Researcher: The target is a zinc finger protein from Streptomycetaceae, possibly a single domain of it, and the site spans helices and their adjoining loops.

Target sequence: MLHKMHAEYGDQGRSGPVARWHMVQDEKHVGLCGRDLPEDAATLDSTEWGRTEEPCCRQCGVVWFQSVPFLADEHDRSSYLNK

Starting nanobody: EVQLVESGGRLVRTGGSLRLSCAASGFTFRVLYYGWFRQAPGKEREVVAAILADDGETWHADFVKGRFTISRDNAKNTVYLQMNSLKPEDTAVYYCAALVIVRRGSLKVYWGQGTQVTVSS

The predicted pose of the binder on its target:
Amino acid sequence: MLHKMHAEYGDQGRSGPVARWHMVQDEKHVGLCGRDLPEDAATLDSTEWGRTEEPCCRQCGVVWFQSVPFLADEHDRSSYLNK
Amino acid sequence: EVQLVESGGRLVRTGGSLRLSCAASGFTFRVLYYGWFRQAPGKEREVVAAILADDGETWHADFVKGRFTISRDNAKNTVYLQMNSLKPEDTAVYYCAALVIVRRGSLKVYWGQGTQVTVSS
Repeated sequence: MLHKMHAEYGDQGRSGPVARWHMVQDEKHVGLCGRDLPEDAATLDSTEWGRTEEPCCRQCGVVWFQSVPFLADEHDRSSYLNK
Repeated sequence: EVQLVESGGRLVRTGGSLRLSCAASGFTFRVLYYGWFRQAPGKEREVVAAILADDGETWHADFVKGRFTISRDNAKNTVYLQMNSLKPEDTAVYYCAALVIVRRGSLKVYWGQGTQVTVSS
């Protein structure tokens, strides 16, 4: 997986609750939406997208969805019928 | 076997309306997104709209905002694209797509066969 979820925090920073989840590529600290995120932000596996109590960034989700079909390293080719 | 089957594409006049359907079947894994893409002759395939499968949150591309609406009927496992105020530039093959979690850390994309929409002046 080339992407992970990274937390955006509210006014209380990392001491407070997660305000929103962003999708981030590789080891970067910027959401697919362009937002800078803390280097020590909490992370989740990309497969948690849409299942968190906190909202997910709409723009990140769209950029992720429109790009994933065209990235060979983003999906398990061994699971597809068209080998 | 996983299948996505589009239907509803046809010839319509400018200003007309059309509803596309995408019947989804055979999914044994969690779907993250359903979406509609389109591809006009000589152009790259582009996302039109997407719906997050778990909570139903939607997104629409700016070029269709206010005219097209994605929706999903969970009971029928069918995704729709309501297309209003159609323009000749909306002429394209429309594809349904699903982004699926196969297992932790593994994703797969499924595509439908496409349905042709033609908008005449």

Modeller: The site includes the target's aromatic W49, W64 and F65 and its charged R51 and R58. Numbering runs sequentially along each chain, without an antibody scheme. Every structure and outcome here is computed, not measured.

Researcher: The binder's R30, in CDR1, hydrogen-bonds to the backbone of target T47 and W49 and lies against the like-charged R51. K108, in CDR3, grazes target H75. What do R30→W and K108→M together do to affinity?

Modeller: They lower predicted affinity, so the starting design stays. The binder cannot be placed reliably. Losing arginine's hydrogen bonds may outweigh any relief of repulsion, but the changes cannot be judged separately.

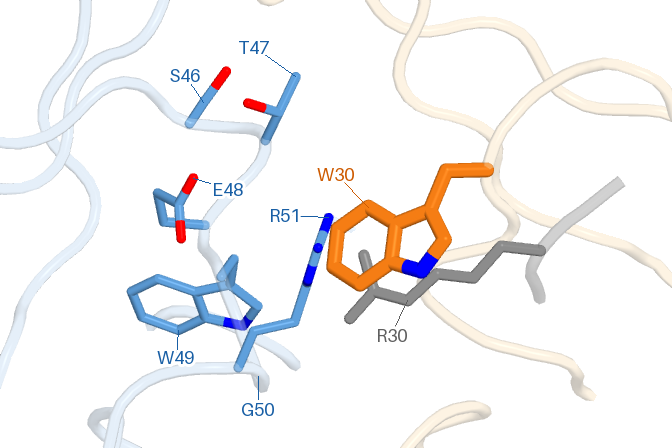
R30→W beside target residues S46 through R51, with the old side chain gray, the new one orange and the target's residues blue. Only one of the repeated predictions is pictured each time, with dashes for its possible hydrogen bonds; the description keeps to bonds found in a majority of the models.

Researcher: L99 in CDR3 rests against target F65 and V68. If built, would the L99→V variant beat the starting design?

Modeller: Probably not; they are predicted to be even, so leucine stays. Valine reaches only V68, and the binder shifts. Its Y33 trades a hydrogen bond with target W49 for one with the F65 backbone, and its R45 backbone bonds to target Q66. Gains and losses may cancel.

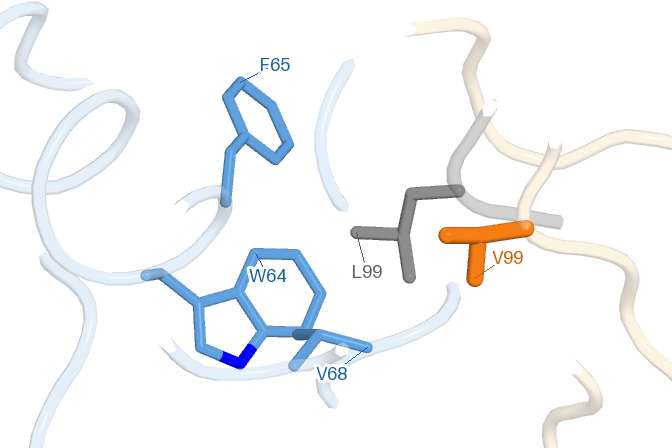
L99→V with target W64, F65 and V68.

Researcher: Take the same leucine against target F65 and V68. Is L99→T positive, negative or null for affinity?

Modeller: Negative, by prediction, and it is dropped. No dependable pose emerges. Threonine is about the size of the tolerated valine, so its hydroxyl probably suits this nonpolar patch poorly.

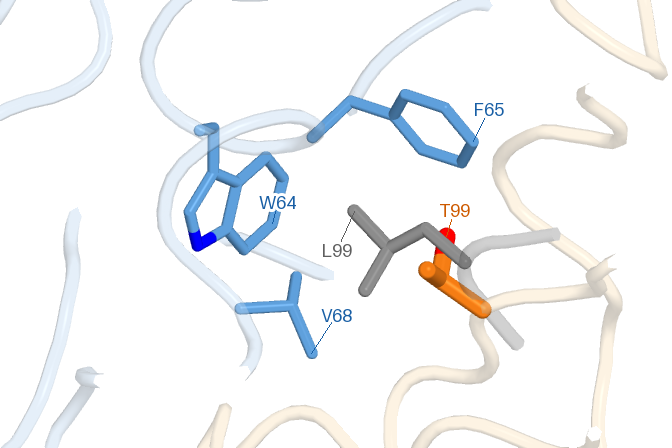
L99→T with target W64, F65 and V68.

Researcher: R104 in CDR3 has no consistent contact with the target. Does R104→Y bind better or worse?

Modeller: Neither; predicted binding is about the same, and arginine stays. The pose moves, but tyrosine finds no steady partner either, which may explain the indifference.

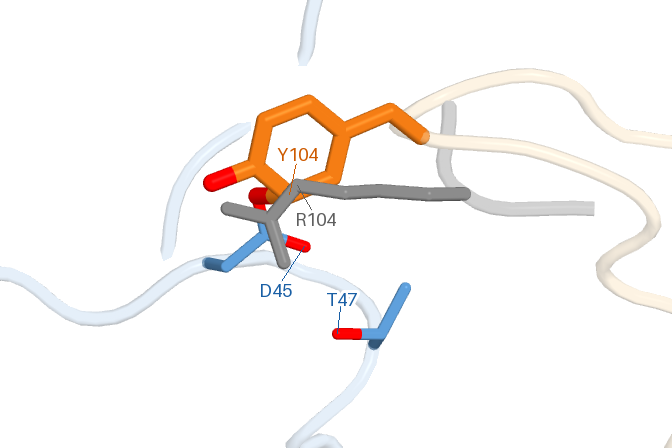
R104→Y with target D45 and T47, the old binder overlaid on the new pose.

Researcher: L32 in CDR1 touches target W64. Would you expect L32→I to bind less well?

Modeller: No, far better binding is expected, and this becomes the best design so far. Isoleucine contacts target W49 as well as W64. It branches closer to the backbone than leucine, which probably puts the same nonpolar bulk where both tryptophans can meet it.

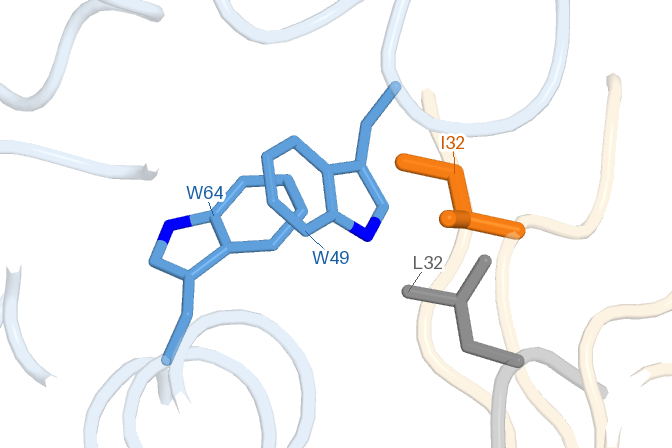
L32→I with target W49 and W64.

Researcher: In that design, L107 in CDR3 lies against target W64 and V68. Does L107→V weaken the interaction?

Modeller: No, the modelled interaction is essentially unaffected, and the change is not adopted. Valine touches the same residues, so leucine's extra length seems to add little.

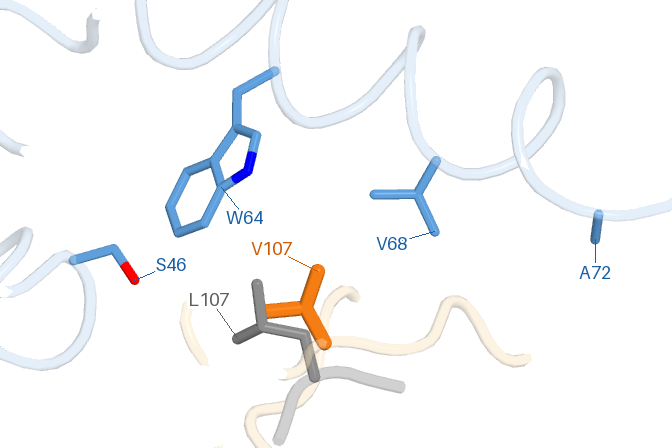
L107→V with target S46, W64, V68 and A72.

Researcher: In CDR2, L52 skims target W49 and G50, while E57 lies along target R58 and forms a salt bridge with it. What do L52→F and E57→Y do to affinity?

Modeller: They lower predicted affinity sharply, and neither is kept. Both rings settle against target R58. The binder moves, and its D55 takes over the salt bridge, but its R30 loses the bond to target T47 and its framework loses contacts with target V62 and Q66. The added bulk may displace the binder, though neither change is isolated.

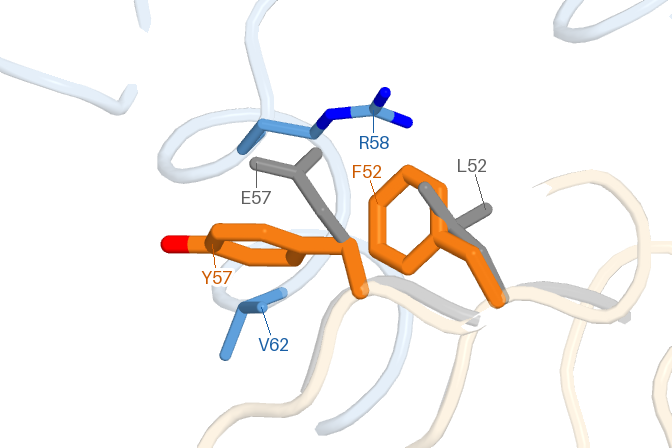
L52→F and E57→Y with target R58 and V62, the old binder overlaid on the new pose.

Researcher: So E57 still pairs with target R58, and I101 in CDR3 touches target T47. Would a variant with E57→D and I101→V beat the best design so far?

Modeller: Most likely, yes; predicted binding improves, and both changes carry forward. Aspartate keeps the salt bridge and valine keeps the T47 contact. The backbone of binder T58 gains a hydrogen bond to target R58, while binder D54 loses its salt bridge to target R51 and binder L107 leaves target V68. Shorter side chains may let CDR2 sit closer, but the credit belongs to the pair.

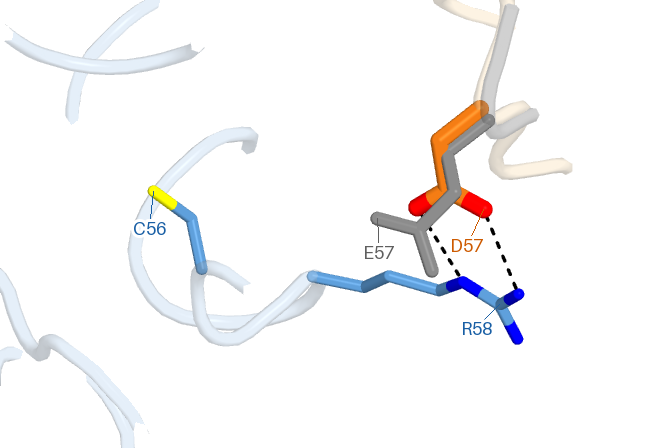
E57→D with target C56 and R58.

Researcher: The binder's I32 contacts target W49 and W64. How would you rate I32→T for affinity?

Modeller: Strongly negative in the prediction, so isoleucine stays. Threonine keeps W49 but loses W64. The pose shifts, and despite some new contacts elsewhere, binder L99 comes away from target W64 and V68. Branching near the backbone is apparently insufficient without isoleucine's nonpolar bulk.

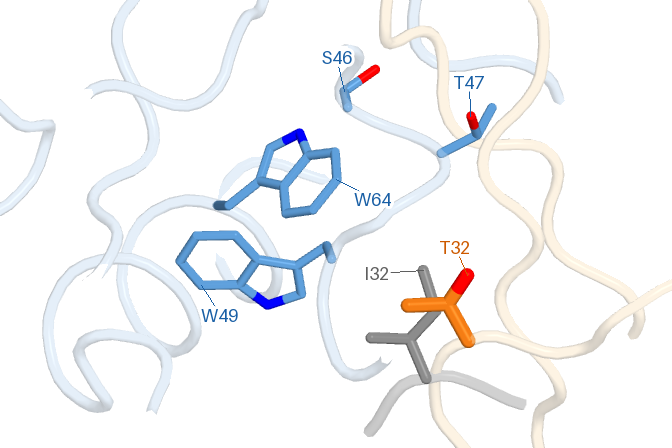
I32→T with target S46, T47, W49 and W64.

Researcher: Y33 in CDR1 hydrogen-bonds to target W49 and nestles against W49, G61 and F65. Binder L107 touches target W64. With Y33→F and L107→P, is binding better or worse?

Modeller: Far worse, as modelled, and both are dropped. Phenylalanine keeps the ring contacts without the hydrogen bond, and proline touches target W64 and V68. The binder shifts, losing the bond from its T58 backbone to target R58. The missing hydroxyl, proline's constraint on CDR3, or both could be responsible.

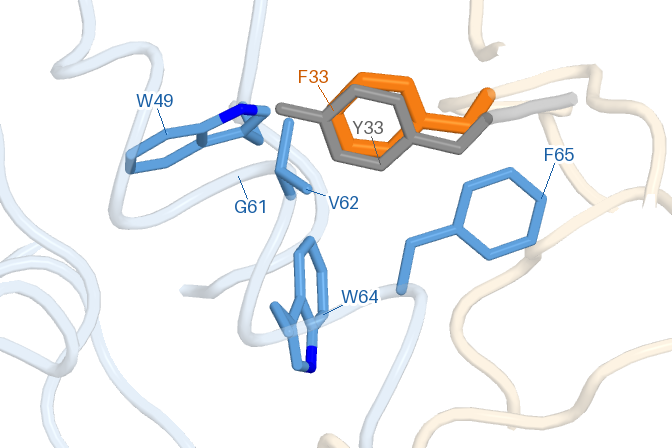
Y33→F with target W49, G61, V62, W64 and F65.

Researcher: Y33 therefore retains its bond to target W49 and its ring contacts, and G105 in CDR3 brushes target T47. Would you anticipate weaker binding from Y33→S with G105→S?

Modeller: Yes, much weaker binding is predicted, and neither is kept. The pose is too uncertain to read contacts from. Removing the ring plausibly leaves a gap, though replacing a flexible glycine could also matter.

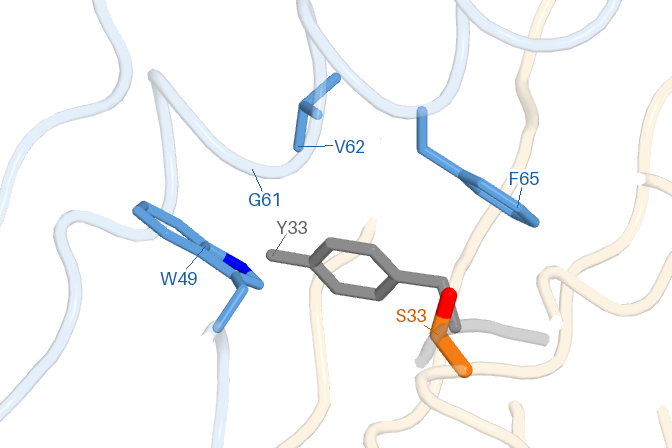
Y33→S with target W49, G61, V62 and F65.

Researcher: With binder L107 now touching only target W64, does L107→V weaken the interaction?

Modeller: No, the predicted interaction tightens, making this the best design so far. Valine reaches target W64 and V68. Binder R104 meets target D45, and the binder's G105 backbone hydrogen-bonds to it, while binder K108 leaves target D76. The same change is neutral without D57 and V101, so its benefit seems to depend on how that pair seats the binder.

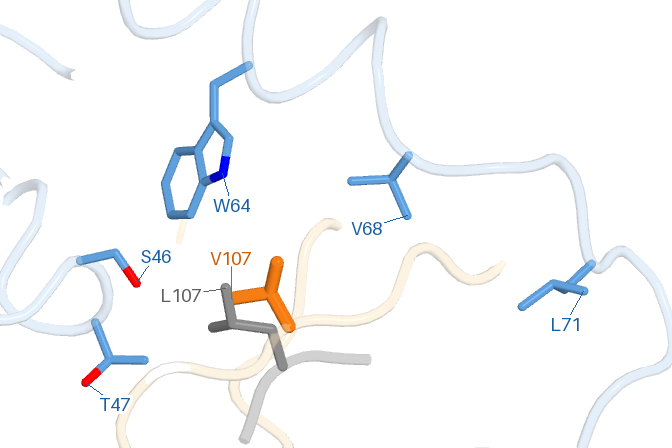
L107→V with target S46, T47, W64, V68 and L71.

Researcher: T58 in CDR2 hydrogen-bonds through its backbone to target R58. What does T58→Y do to affinity?

Modeller: Nothing meaningful; computed affinity holds steady, and threonine stays. The bond persists, presumably because it needs no particular side chain.

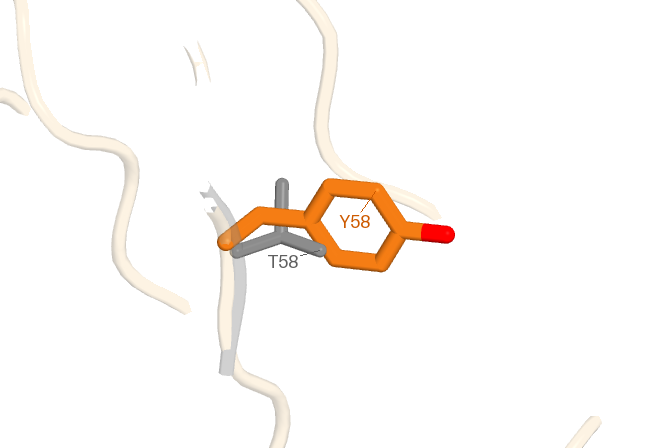
T58→Y, with no target residue near enough to draw.

Researcher: S106 in CDR3 makes only glancing contact with target T47. Would S106→T beat the best design so far?

Modeller: Probably not; the prediction puts them level, and serine stays. Threonine also just grazes T47, so its extra methyl appears to find nothing useful.

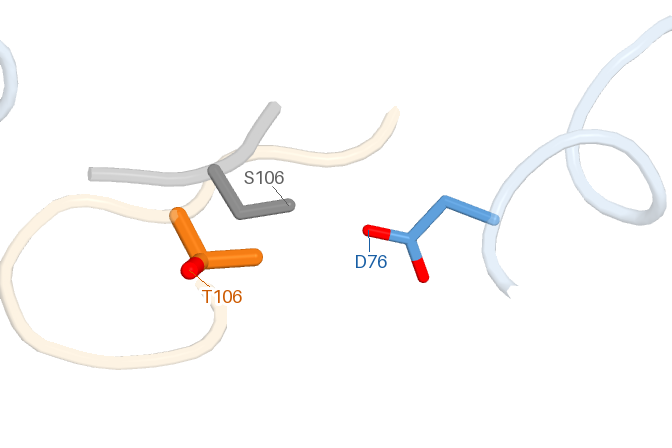
S106→T with target D76.

Researcher: A97 in CDR3 sits against target F65. Rate A97→V as positive, negative or null.

Modeller: Negative for predicted affinity, so alanine stays. Valine still touches F65, but the binder moves. Its V109 leaves target F65 and its W111 leaves target F70, both meeting target P69 instead. There is probably little room for more than a methyl group.

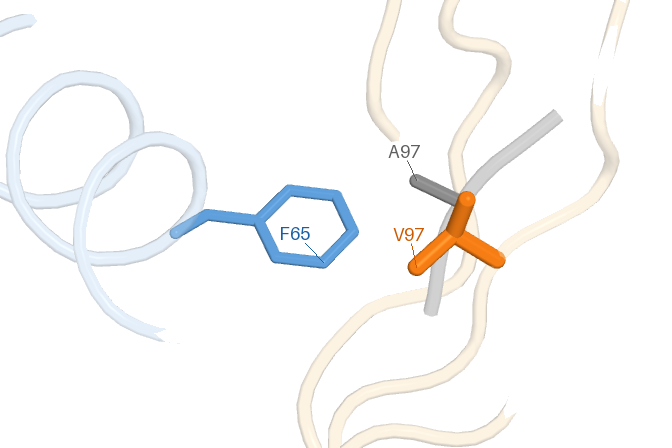
A97→V with target F65.

Researcher: Return to binder T58 and its backbone bond to target R58. Does T58→D bind better or worse?

Modeller: About the same, by prediction, and threonine stays. Aspartate keeps the backbone bond and forms no salt bridge, again suggesting that this side chain contributes little.

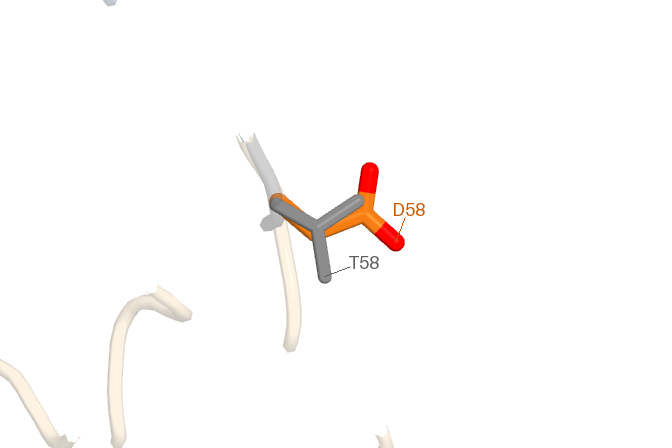
T58→D, with no target residue near enough to draw.

Researcher: Which design ranks highest overall?

Modeller: The one carrying L32→I, E57→D, I101→V and L107→V. It is predicted to bind far better than the start, with a confidently modelled interface.

Its sequence: EVQLVESGGRLVRTGGSLRLSCAASGFTFRVIYYGWFRQAPGKEREVVAAILADDGDTWHADFVKGRFTISRDNAKNTVYLQMNSLKPEDTAVYYCAALVVVRRGSVKVYWGQGTQVTVSS

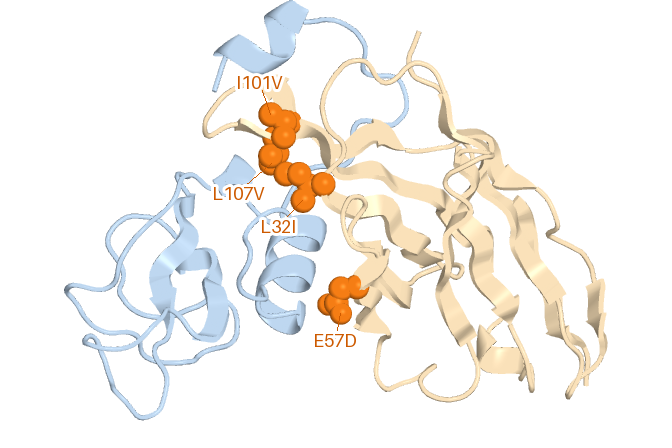
The whole final complex, with the target pale blue, the binder pale orange and the side chains that differ from the start as orange spheres.

Researcher: What does this target want from a binder?

Modeller: The predictions favor closely fitted nonpolar side chains over target W49, W64, F65 and V68. On the binder, that means isoleucine at 32, alanine at 97, leucine or valine at 99, and valine at 107 alongside D57 and V101. Framework F37, V47 and W111 extend the contact across target V62, F65, Q66 and F70.

They also favor keeping the binder's hydrogen-bonding R30 and Y33, and an acidic residue at 57 facing target R58, although that evidence comes from paired changes. Binder positions 58, 104 and 106 tolerate the replacements tried, without gain. The predictions argue against polar threonine at 32 or 99, extra bulk at 97, and aromatic rings at 52 and 57 together.